Side-chain swaps in a nanobody against a Streptomyces NUDIX protein

The target was a NUDIX domain-containing protein from Streptomyces.

Target sequence: MIECVRAVLLTPAGRLLLIRRTWPGATPYRVFPGGHVEPDDPGLRAALVREIREETGAEPQITGLLHVLADAHQRQYFYLARIRSWSRRTAPVRSSPTRTAASTGSRKSR

Starting nanobody, numbered sequentially along the chain: QVQLVESGGGLVQAGGSLRLSCGASGTTSNIFLVGWYRQASGKQRELVASIDALSYANYADSVKGRFTISRDNAKNTVYLQMNSLKPEDTAVYYCKAEAIGGAGAEDYWGQGTQVTVSS

This is the structural model for those sequences.
Amino acid sequence: MIECVRAVLLTPAGRLLLIRRTWPGATPYRVFPGGHVEPDDPGLRAALVREIREETGAEPQITGLLHVLADAHQRQYFYLARIRSWSRRTAPVRSSPTRTAASTGSRKSR
Amino acid sequence: QVQLVESGGGLVQAGGSLRLSCGASGTTSNIFLVGWYRQASGKQRELVASIDALSYANYADSVKGRFTISRDNAKNTVYLQMNSLKPEDTAVYYCKAEAIGGAGAEDYWGQGTQVTVSS
């Protein structure tokens, strides 16, 4: 069972911040920021803070757990969180770096 | 999975009030954000107000203090109370629900309801 943490990450304007993934030969899609819980993480919230700092350069304010998706192979914990600012320069290389406004309402994943 | 039905639009004189409703049906437990957007003729669609699953609300500067977003979880309905309406509030108002869909977000839109503020 692989454990993942994900953020429903809201900007001060109340807009959702997503990571746009692009791969050669694949349709672009958008995912919630986050990743795998690592053995050295002290808990789920700590893992989420680490992932959000890595992806955005910002410290999130975690509000609470919203939803859990689980199947035979993994369990994903979705937290509601907020940030005041973020840096495109710290986004993963394979995420879409082009953000000139809030990410909501842009290209959607299927 | 999610269907949205807007109501409450119409014609109103400046200074008046309207309440928009956005009723949600289908699989609603994974909705994390509901927002009202508006689009005036010849302009881009803009966010007016949003409310998240923990009832935290946000507003565009142009409507702050005049509009209030709220939610009735028992009815799966989100409301936009619009007070002190101005002609510049004239637009088609759309409800949008955002839901957790696996690793990504799923967006659902209503068909829109016209709000016209005369004077």
């Amino acid at each position: 069972m692989i454990e993942c943490v994900r953020a429903v990450l809201l900007t001060p304007a109340g807009r959702l911040l997503l990571i746009r993934r692009t791969w050669p030969g694949a349709t672009p899609y958008r995912v919630f920021p986050g990743g795998h819980v690592e053995p050295d993480d002290p808990g789920l919230r700590a893992a989420l803070v680490r992932e959000i700092r890595e992806e955005t350069g910002a410290e999130p304010q975690i509000t609470g757990l919203l939803h859990v998706l689980a199947d035979a192979h993994q369990r994903q914990y979705f937290y509601l969180a907020r940030i005041r600012s973020w840096s495109r320069r710290t986004a993963p290389v394979r995420s879409s770096p082009t953000r000139t406004a809030a990410s909501t309402g842009s290209r959607k994943s299927r | 999975q999610v269907q949205l039905v807007e109501s409450g639009g119409g014609l109103v004189q400046a200074g008046g009030s309207l309440r928009l409703s956005c009723g949600a049906s289908g699989t609603t437990s994974n909705i994390f954000l509901v927002g009202w957007y508006r689009q005036a003729s010849g302009k881009q669609r803009e966010l007016v107000a949003s409310i998240d699953a923990l009832s935290y609300a946000n507003y565009a500067d142009s409507v702050k203090g005049r509009f209030t977003i709220s939610r009735d979880n028992a009815k799966n309905t989100v409301y936009l109370q619009m007070n002190s309406l101005k002609p510049e509030d004239t637009a088609v108002y759309y409800c949008k629900a955002e839901a957790i869909g696996g690793a990504g977000a799923e967006d659902y839109w209503g068909q829109g309801t016209q709000v016209t503020v005369s004077s």

All structures and binding effects described here were computed, and none was measured in an experiment.

The first candidate, F32H+L54I, was predicted to be very harmful relative to the starting nanobody, which served as the baseline. Binder Phe32 in CDR1 had rested against target Val8, Leu16 and Phe32, and binder Leu54 in CDR2 against target Thr63 and Leu80. After the swaps, the nanobody could not be placed reliably. Polar histidine probably suited the hydrophobic patch poorly, although the two effects could not be separated.

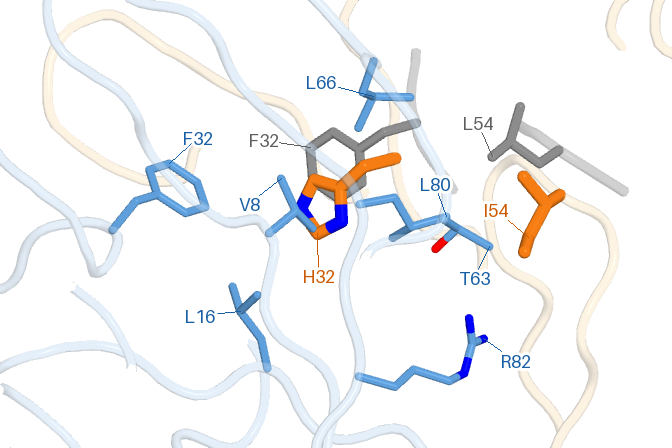
F32H+L54I near target Val8, Leu16, Phe32, Thr63 and Leu80, with old side chains in gray, new ones in orange and target residues in blue. Throughout, dashed lines are the polar contacts of just the one model drawn; the text goes by what most predictions agree on, which may be fewer bonds.

G102S, in CDR3, was predicted to be harmless but brought no gain, so the baseline stayed. The glycine had grazed target Leu69 and Phe78, whereas the serine found no lasting partner. A backbone hydrogen bond between binder Ala103 and target Phe32 also disappeared, at no evident cost.

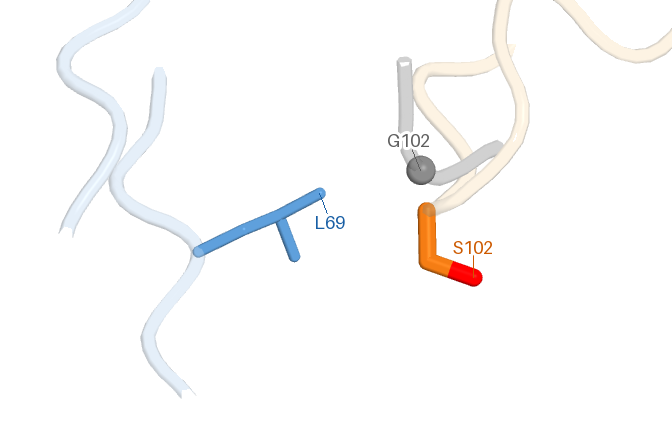
G102S beside target Leu69.

Two CDR3 swaps together, I100M+G104W, were predicted to be harmful. Binder Ile100 had sat against target Phe32, His67 and Phe78, while binder Gly104 had lightly touched target Arg30, Val31 and Phe32. The candidate had no dependable bound arrangement. Either the loss of isoleucine's shape or the added bulk of tryptophan might have disturbed the loop.

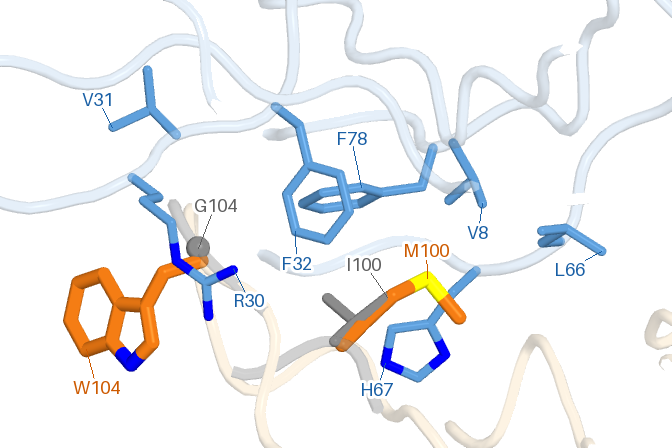
I100M+G104W among target Arg30, Val31, Phe32, His67 and Phe78.

For S29T+F32Y, both in CDR1, the prediction was neutral, and the pair was not kept. Binder Thr29 brushed target His67 as the serine had, and binder Tyr32 retained the contacts with target Val8, Leu16 and Phe32. The nanobody shifted and lost the backbone hydrogen bond from its Ala103. Tyrosine preserves phenylalanine's six-membered aromatic ring, which may explain why the patch accepted it.

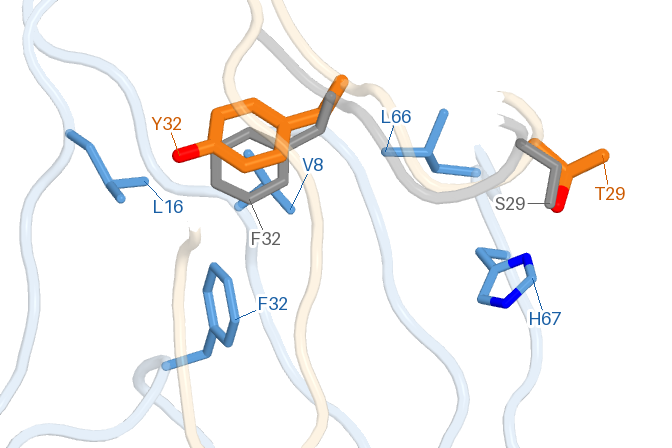
S29T+F32Y with target Val8, Leu16, Phe32, Leu66 and His67.

On its own, I100M was predicted to be harmful. The isoleucine's packing against target Phe32, His67 and Phe78 gave way to an uncertain placement of the whole nanobody. Methionine is also hydrophobic, but it is longer, unbranched and more flexible, so shape seemed to matter here. This swap could have accounted for the earlier setback with G104W, leaving the tryptophan's own effect unknown.

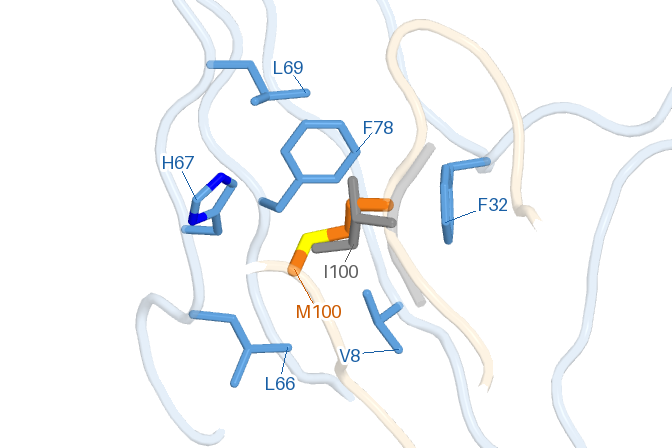
I100M surrounded by target Val8, Phe32, Leu66, His67, Leu69 and Phe78.

The CDR1 pair S29F+F32N was predicted to do severe harm. Binder Ser29 had only skimmed target His67, but binder Phe32 had covered target Val8, Leu16 and Phe32, and no convincing complex emerged once both were replaced. A small polar amide would be a poor substitute for the ring, consistent with the histidine and tyrosine candidates, though the bulk added at position 29 may have contributed.

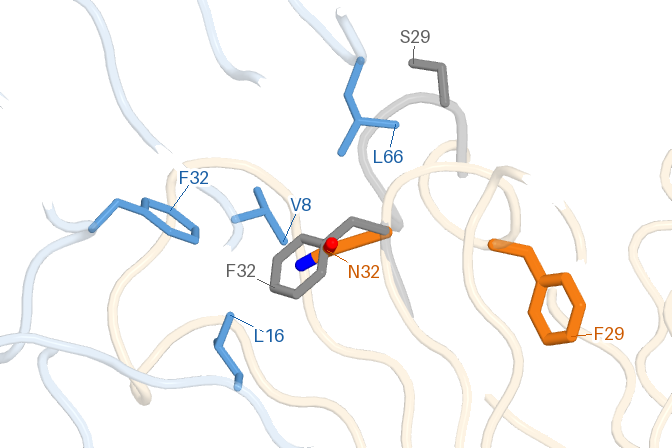
S29F+F32N laid onto the baseline pose, near target Val8, Leu16, Phe32 and Leu66.

N30L, also in CDR1, came out as harmless in the prediction, with no advantage to carry forward. Leucine lay against target His67 just as asparagine had, while binder Asp52 lost its contact with target Leu10. The contact with the histidine apparently did not depend on an amide group.

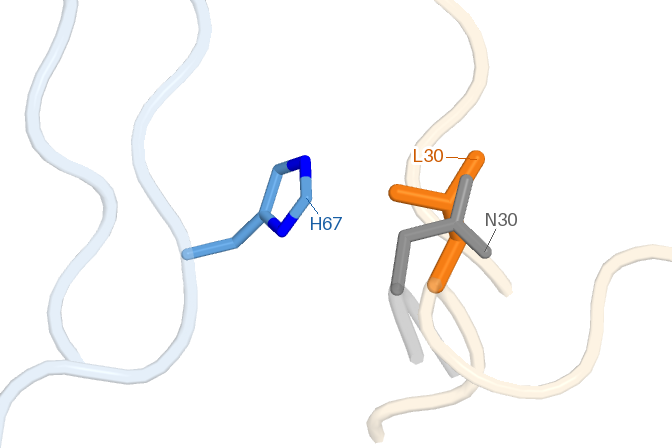
N30L next to target His67.

The CDR3 swap G104D was predicted to be helpful. Where glycine had made only glancing contact with target Arg30, Val31 and Phe32, aspartate settled against Arg30 and formed a salt bridge with it. The nanobody shifted, and its Asp52 drew away from target Leu10. Pairing a carboxylate with the positively charged arginine was the likely source of the gain, and this candidate became the baseline.

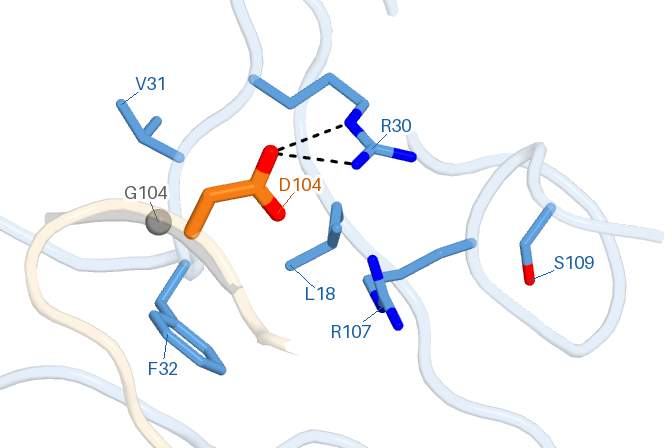
G104D with target Leu18, Arg30, Val31 and Phe32.

Against that new baseline, D107N made no appreciable predicted difference and was set aside. Binder Asp107 in CDR3 had held no persistent contact with the target, and the asparagine only just reached target Ser106 in a shifted pose. With no charged partner across the interface, this carboxylate appeared dispensable.

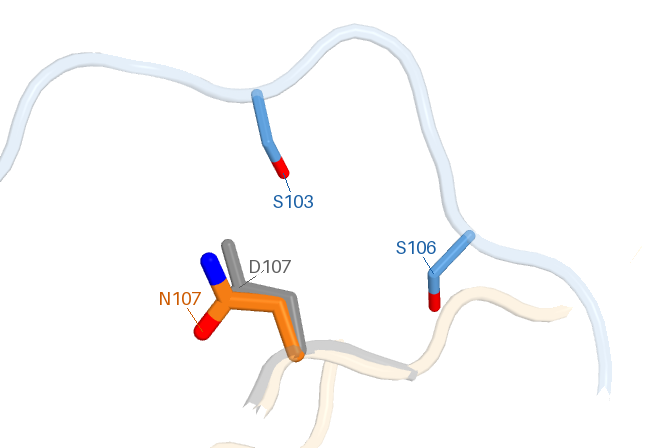
D107N near target Ser103 and Ser106, with the earlier binder laid onto the new pose.

I100L was predicted to be very harmful. In the baseline, binder Ile100 nestled among target Val8, Phe32, His67 and Phe78, but with leucine the binding mode became uncertain. The two side chains are isomers that differ in where they branch. Together with the methionine result, this suggested that the site, or the CDR3 conformation, relied on isoleucine's branch close to the backbone.

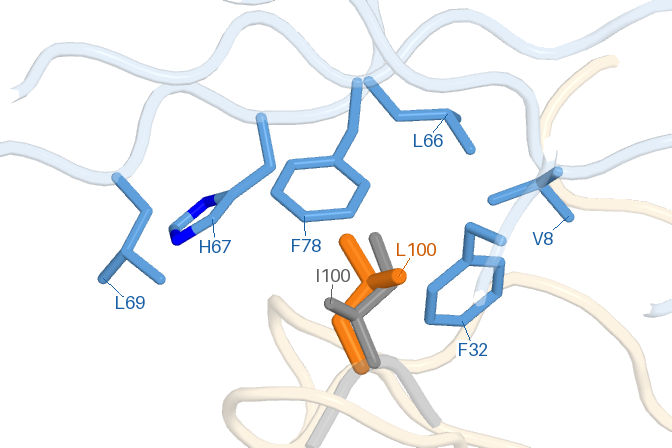
I100L among target Val8, Phe32, Leu66, His67, Leu69 and Phe78.

A strongly harmful effect was predicted for F32E. The binder's ring had been in contact with target Val8, Leu16, Phe32 and Leu66, and the glutamate version yielded no trustworthy pose. Burying a charge among nonpolar side chains means stripping away its water without compensation. This single swap supported what the earlier pairs had implied about the value of a hydrophobic ring in this part of CDR1.

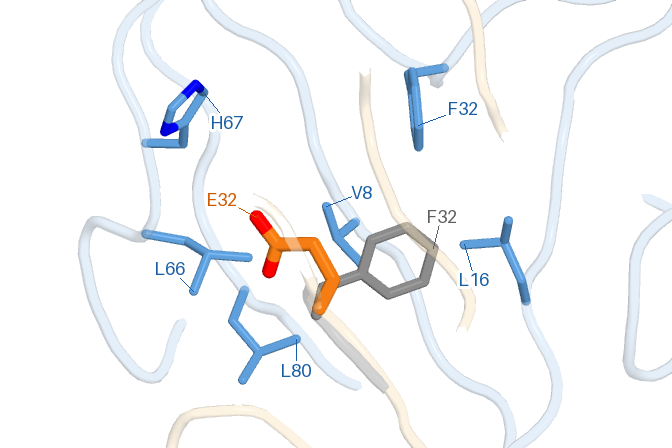
F32E laid onto the baseline pose, beside target Val8, Leu16, Phe32 and Leu66.

In CDR2, D52F was predicted to be harmful. The aspartate had lain against target Leu80 and formed a salt bridge with target Arg82. Phenylalanine gave up that bridge and contacted target Val8, Leu10 and Leu80. The nanobody also moved, bringing its Leu33 and Leu47 against target Thr98 and its Glu98 into a hydrogen bond with the same threonine. These additions apparently did not make up for the lost charge pair.

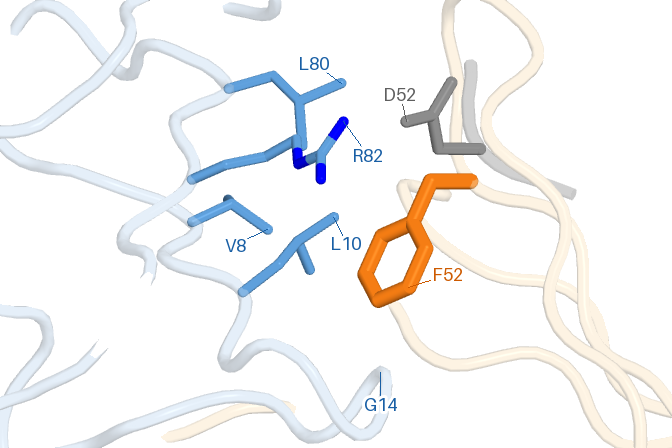
D52F with target Val8, Leu10, Gly14, Leu80 and Arg82.

Combining swaps in CDR1 and CDR3 as S29I+E106D was predicted to be very harmful. Binder Ser29 had made only faint contact with target His67, and binder Glu106 had no regular partner, yet the candidate could not be positioned with confidence. The contacts did not explain so large a loss, and neither swap was tested alone.

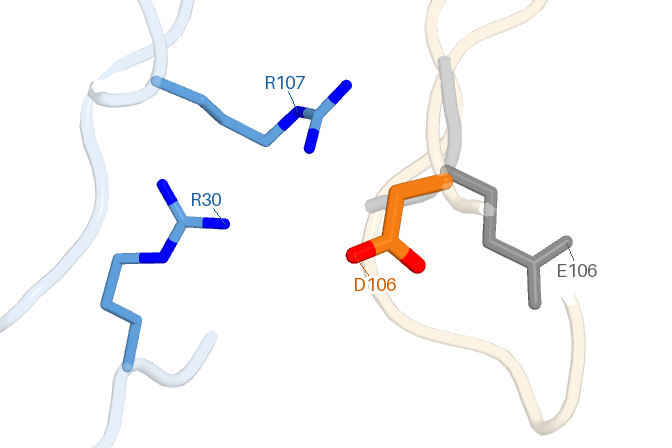
E106D laid onto the baseline pose, near target Arg30 and Arg107.

The prediction for N58L, in CDR2, was that it would be helpful. Asparagine had lightly touched the target loop of Pro12, Ala13 and Gly14, and leucine kept those slight contacts while also brushing target Arg82. A nonpolar side chain may have suited the proline and alanine better, although such faint contacts offered only a weak explanation. The baseline now carried G104D+N58L.

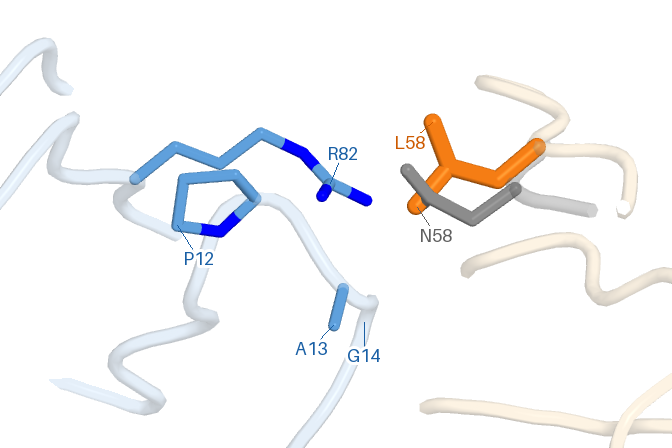
N58L beside target Pro12, Ala13, Gly14 and Arg82.

L54Q+A105Y was predicted to be harmful. In CDR2, glutamine kept leucine's contact with target Leu80 but lost the one with Thr63. In CDR3, alanine had grazed target Leu16 and Phe32, whereas tyrosine pressed against both and against target Leu18 and Arg30. The nanobody shifted, its Asp104 lost both packing and salt bridge with Arg30, and its Ala103 lost the backbone hydrogen bond. The large ring may have displaced more valuable interactions, though the glutamine could have shared the blame.

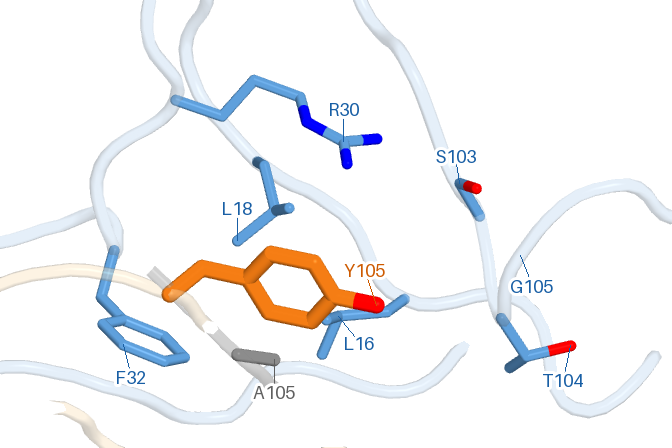
A105Y among target Leu16, Leu18, Arg30 and Phe32.

At the same positions, L54A+A105S was predicted to be helpful. Binder Ala54 only skimmed target Thr63 and Leu80, where leucine had packed, and binder Ser105 traded alanine's light contacts for a hydrogen bond to target Arg110. In the adjusted pose, binder Leu58 settled against target Ala13. The new hydrogen bond, the room freed at position 54, or both could have produced the gain. Both swaps joined the baseline.

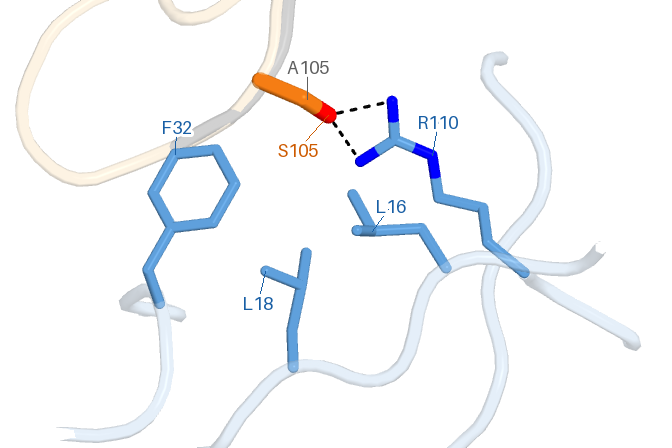
A105S with target Leu16, Leu18, Phe32 and Arg110, the earlier binder laid onto the new pose.

The reversion D104G was predicted to be harmful. Binder Asp104 had been packed against target Arg30 and salt-bridged to it, while glycine managed only passing contact with target Arg30 and Phe32. The charge pair thus seemed to remain useful after the neighboring residue had changed, and the aspartate stayed.

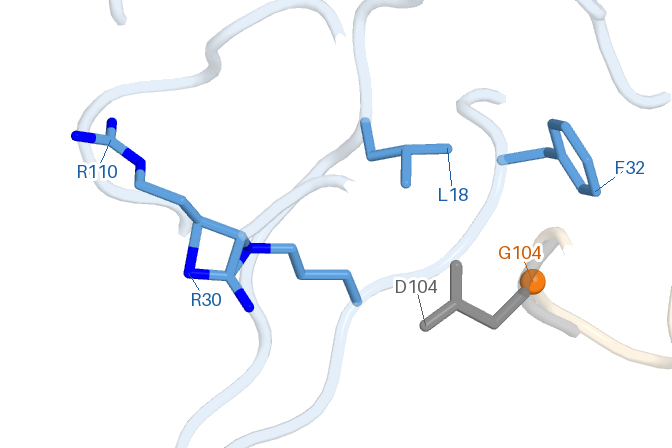
D104G near target Leu18, Arg30, Phe32 and Arg110.

The best design overall carried L54A+N58L+G104D+A105S. It was predicted to be far better than the starting nanobody, and its interface was modelled with confidence.

Final sequence: QVQLVESGGGLVQAGGSLRLSCGASGTTSNIFLVGWYRQASGKQRELVASIDAASYALYADSVKGRFTISRDNAKNTVYLQMNSLKPEDTAVYYCKAEAIGGADSEDYWGQGTQVTVSS

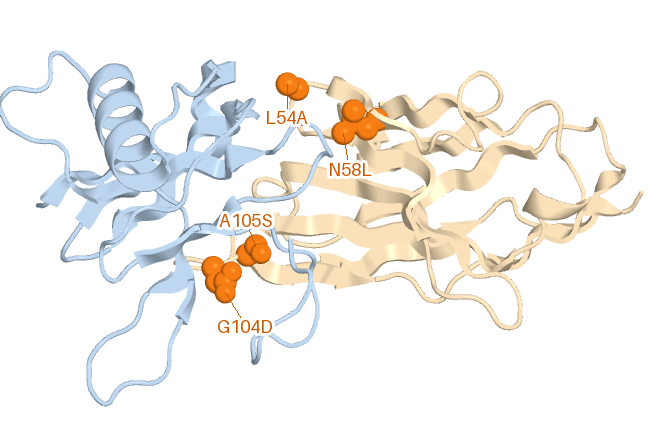
The whole final complex, with the target in pale blue, the binder in pale orange and the side chains that differ from the start as orange spheres.

For this target, the predictions favored a binder with two hydrophobic anchors. Binder position 32 called for an aromatic ring, phenylalanine or tyrosine, against target Val8 and Leu16. Binder position 100 called for isoleucine, which in the final complex met target Val8, Phe32, Leu66, His67 and Phe78.

Around those anchors, the predictions favored acidic or polar partners for the target's arginines: binder Asp52 for Arg82, Asp104 for Arg30, and Ser105 for Arg110, which also formed a salt bridge with binder Glu98. Leucine was preferred to asparagine at binder position 58, beside target Ala13, and the small residues at 54 and 105 were supported as a pair. Binder Asn30 against target His67, binder Tyr56 against target Arg82, and the backbone hydrogen bond from binder Ala103 to target Phe32 completed the interface.

The binder changes to avoid, by the same predictions, were a charge or probably any strongly polar residue at 32, leucine or methionine at 100, and removal of the aspartate at 52 or 104. The pairs L54Q+A105Y and S29I+E106D were also disfavored. Larger aromatic side chains that added packing did not improve predicted binding when a salt bridge was lost along the way.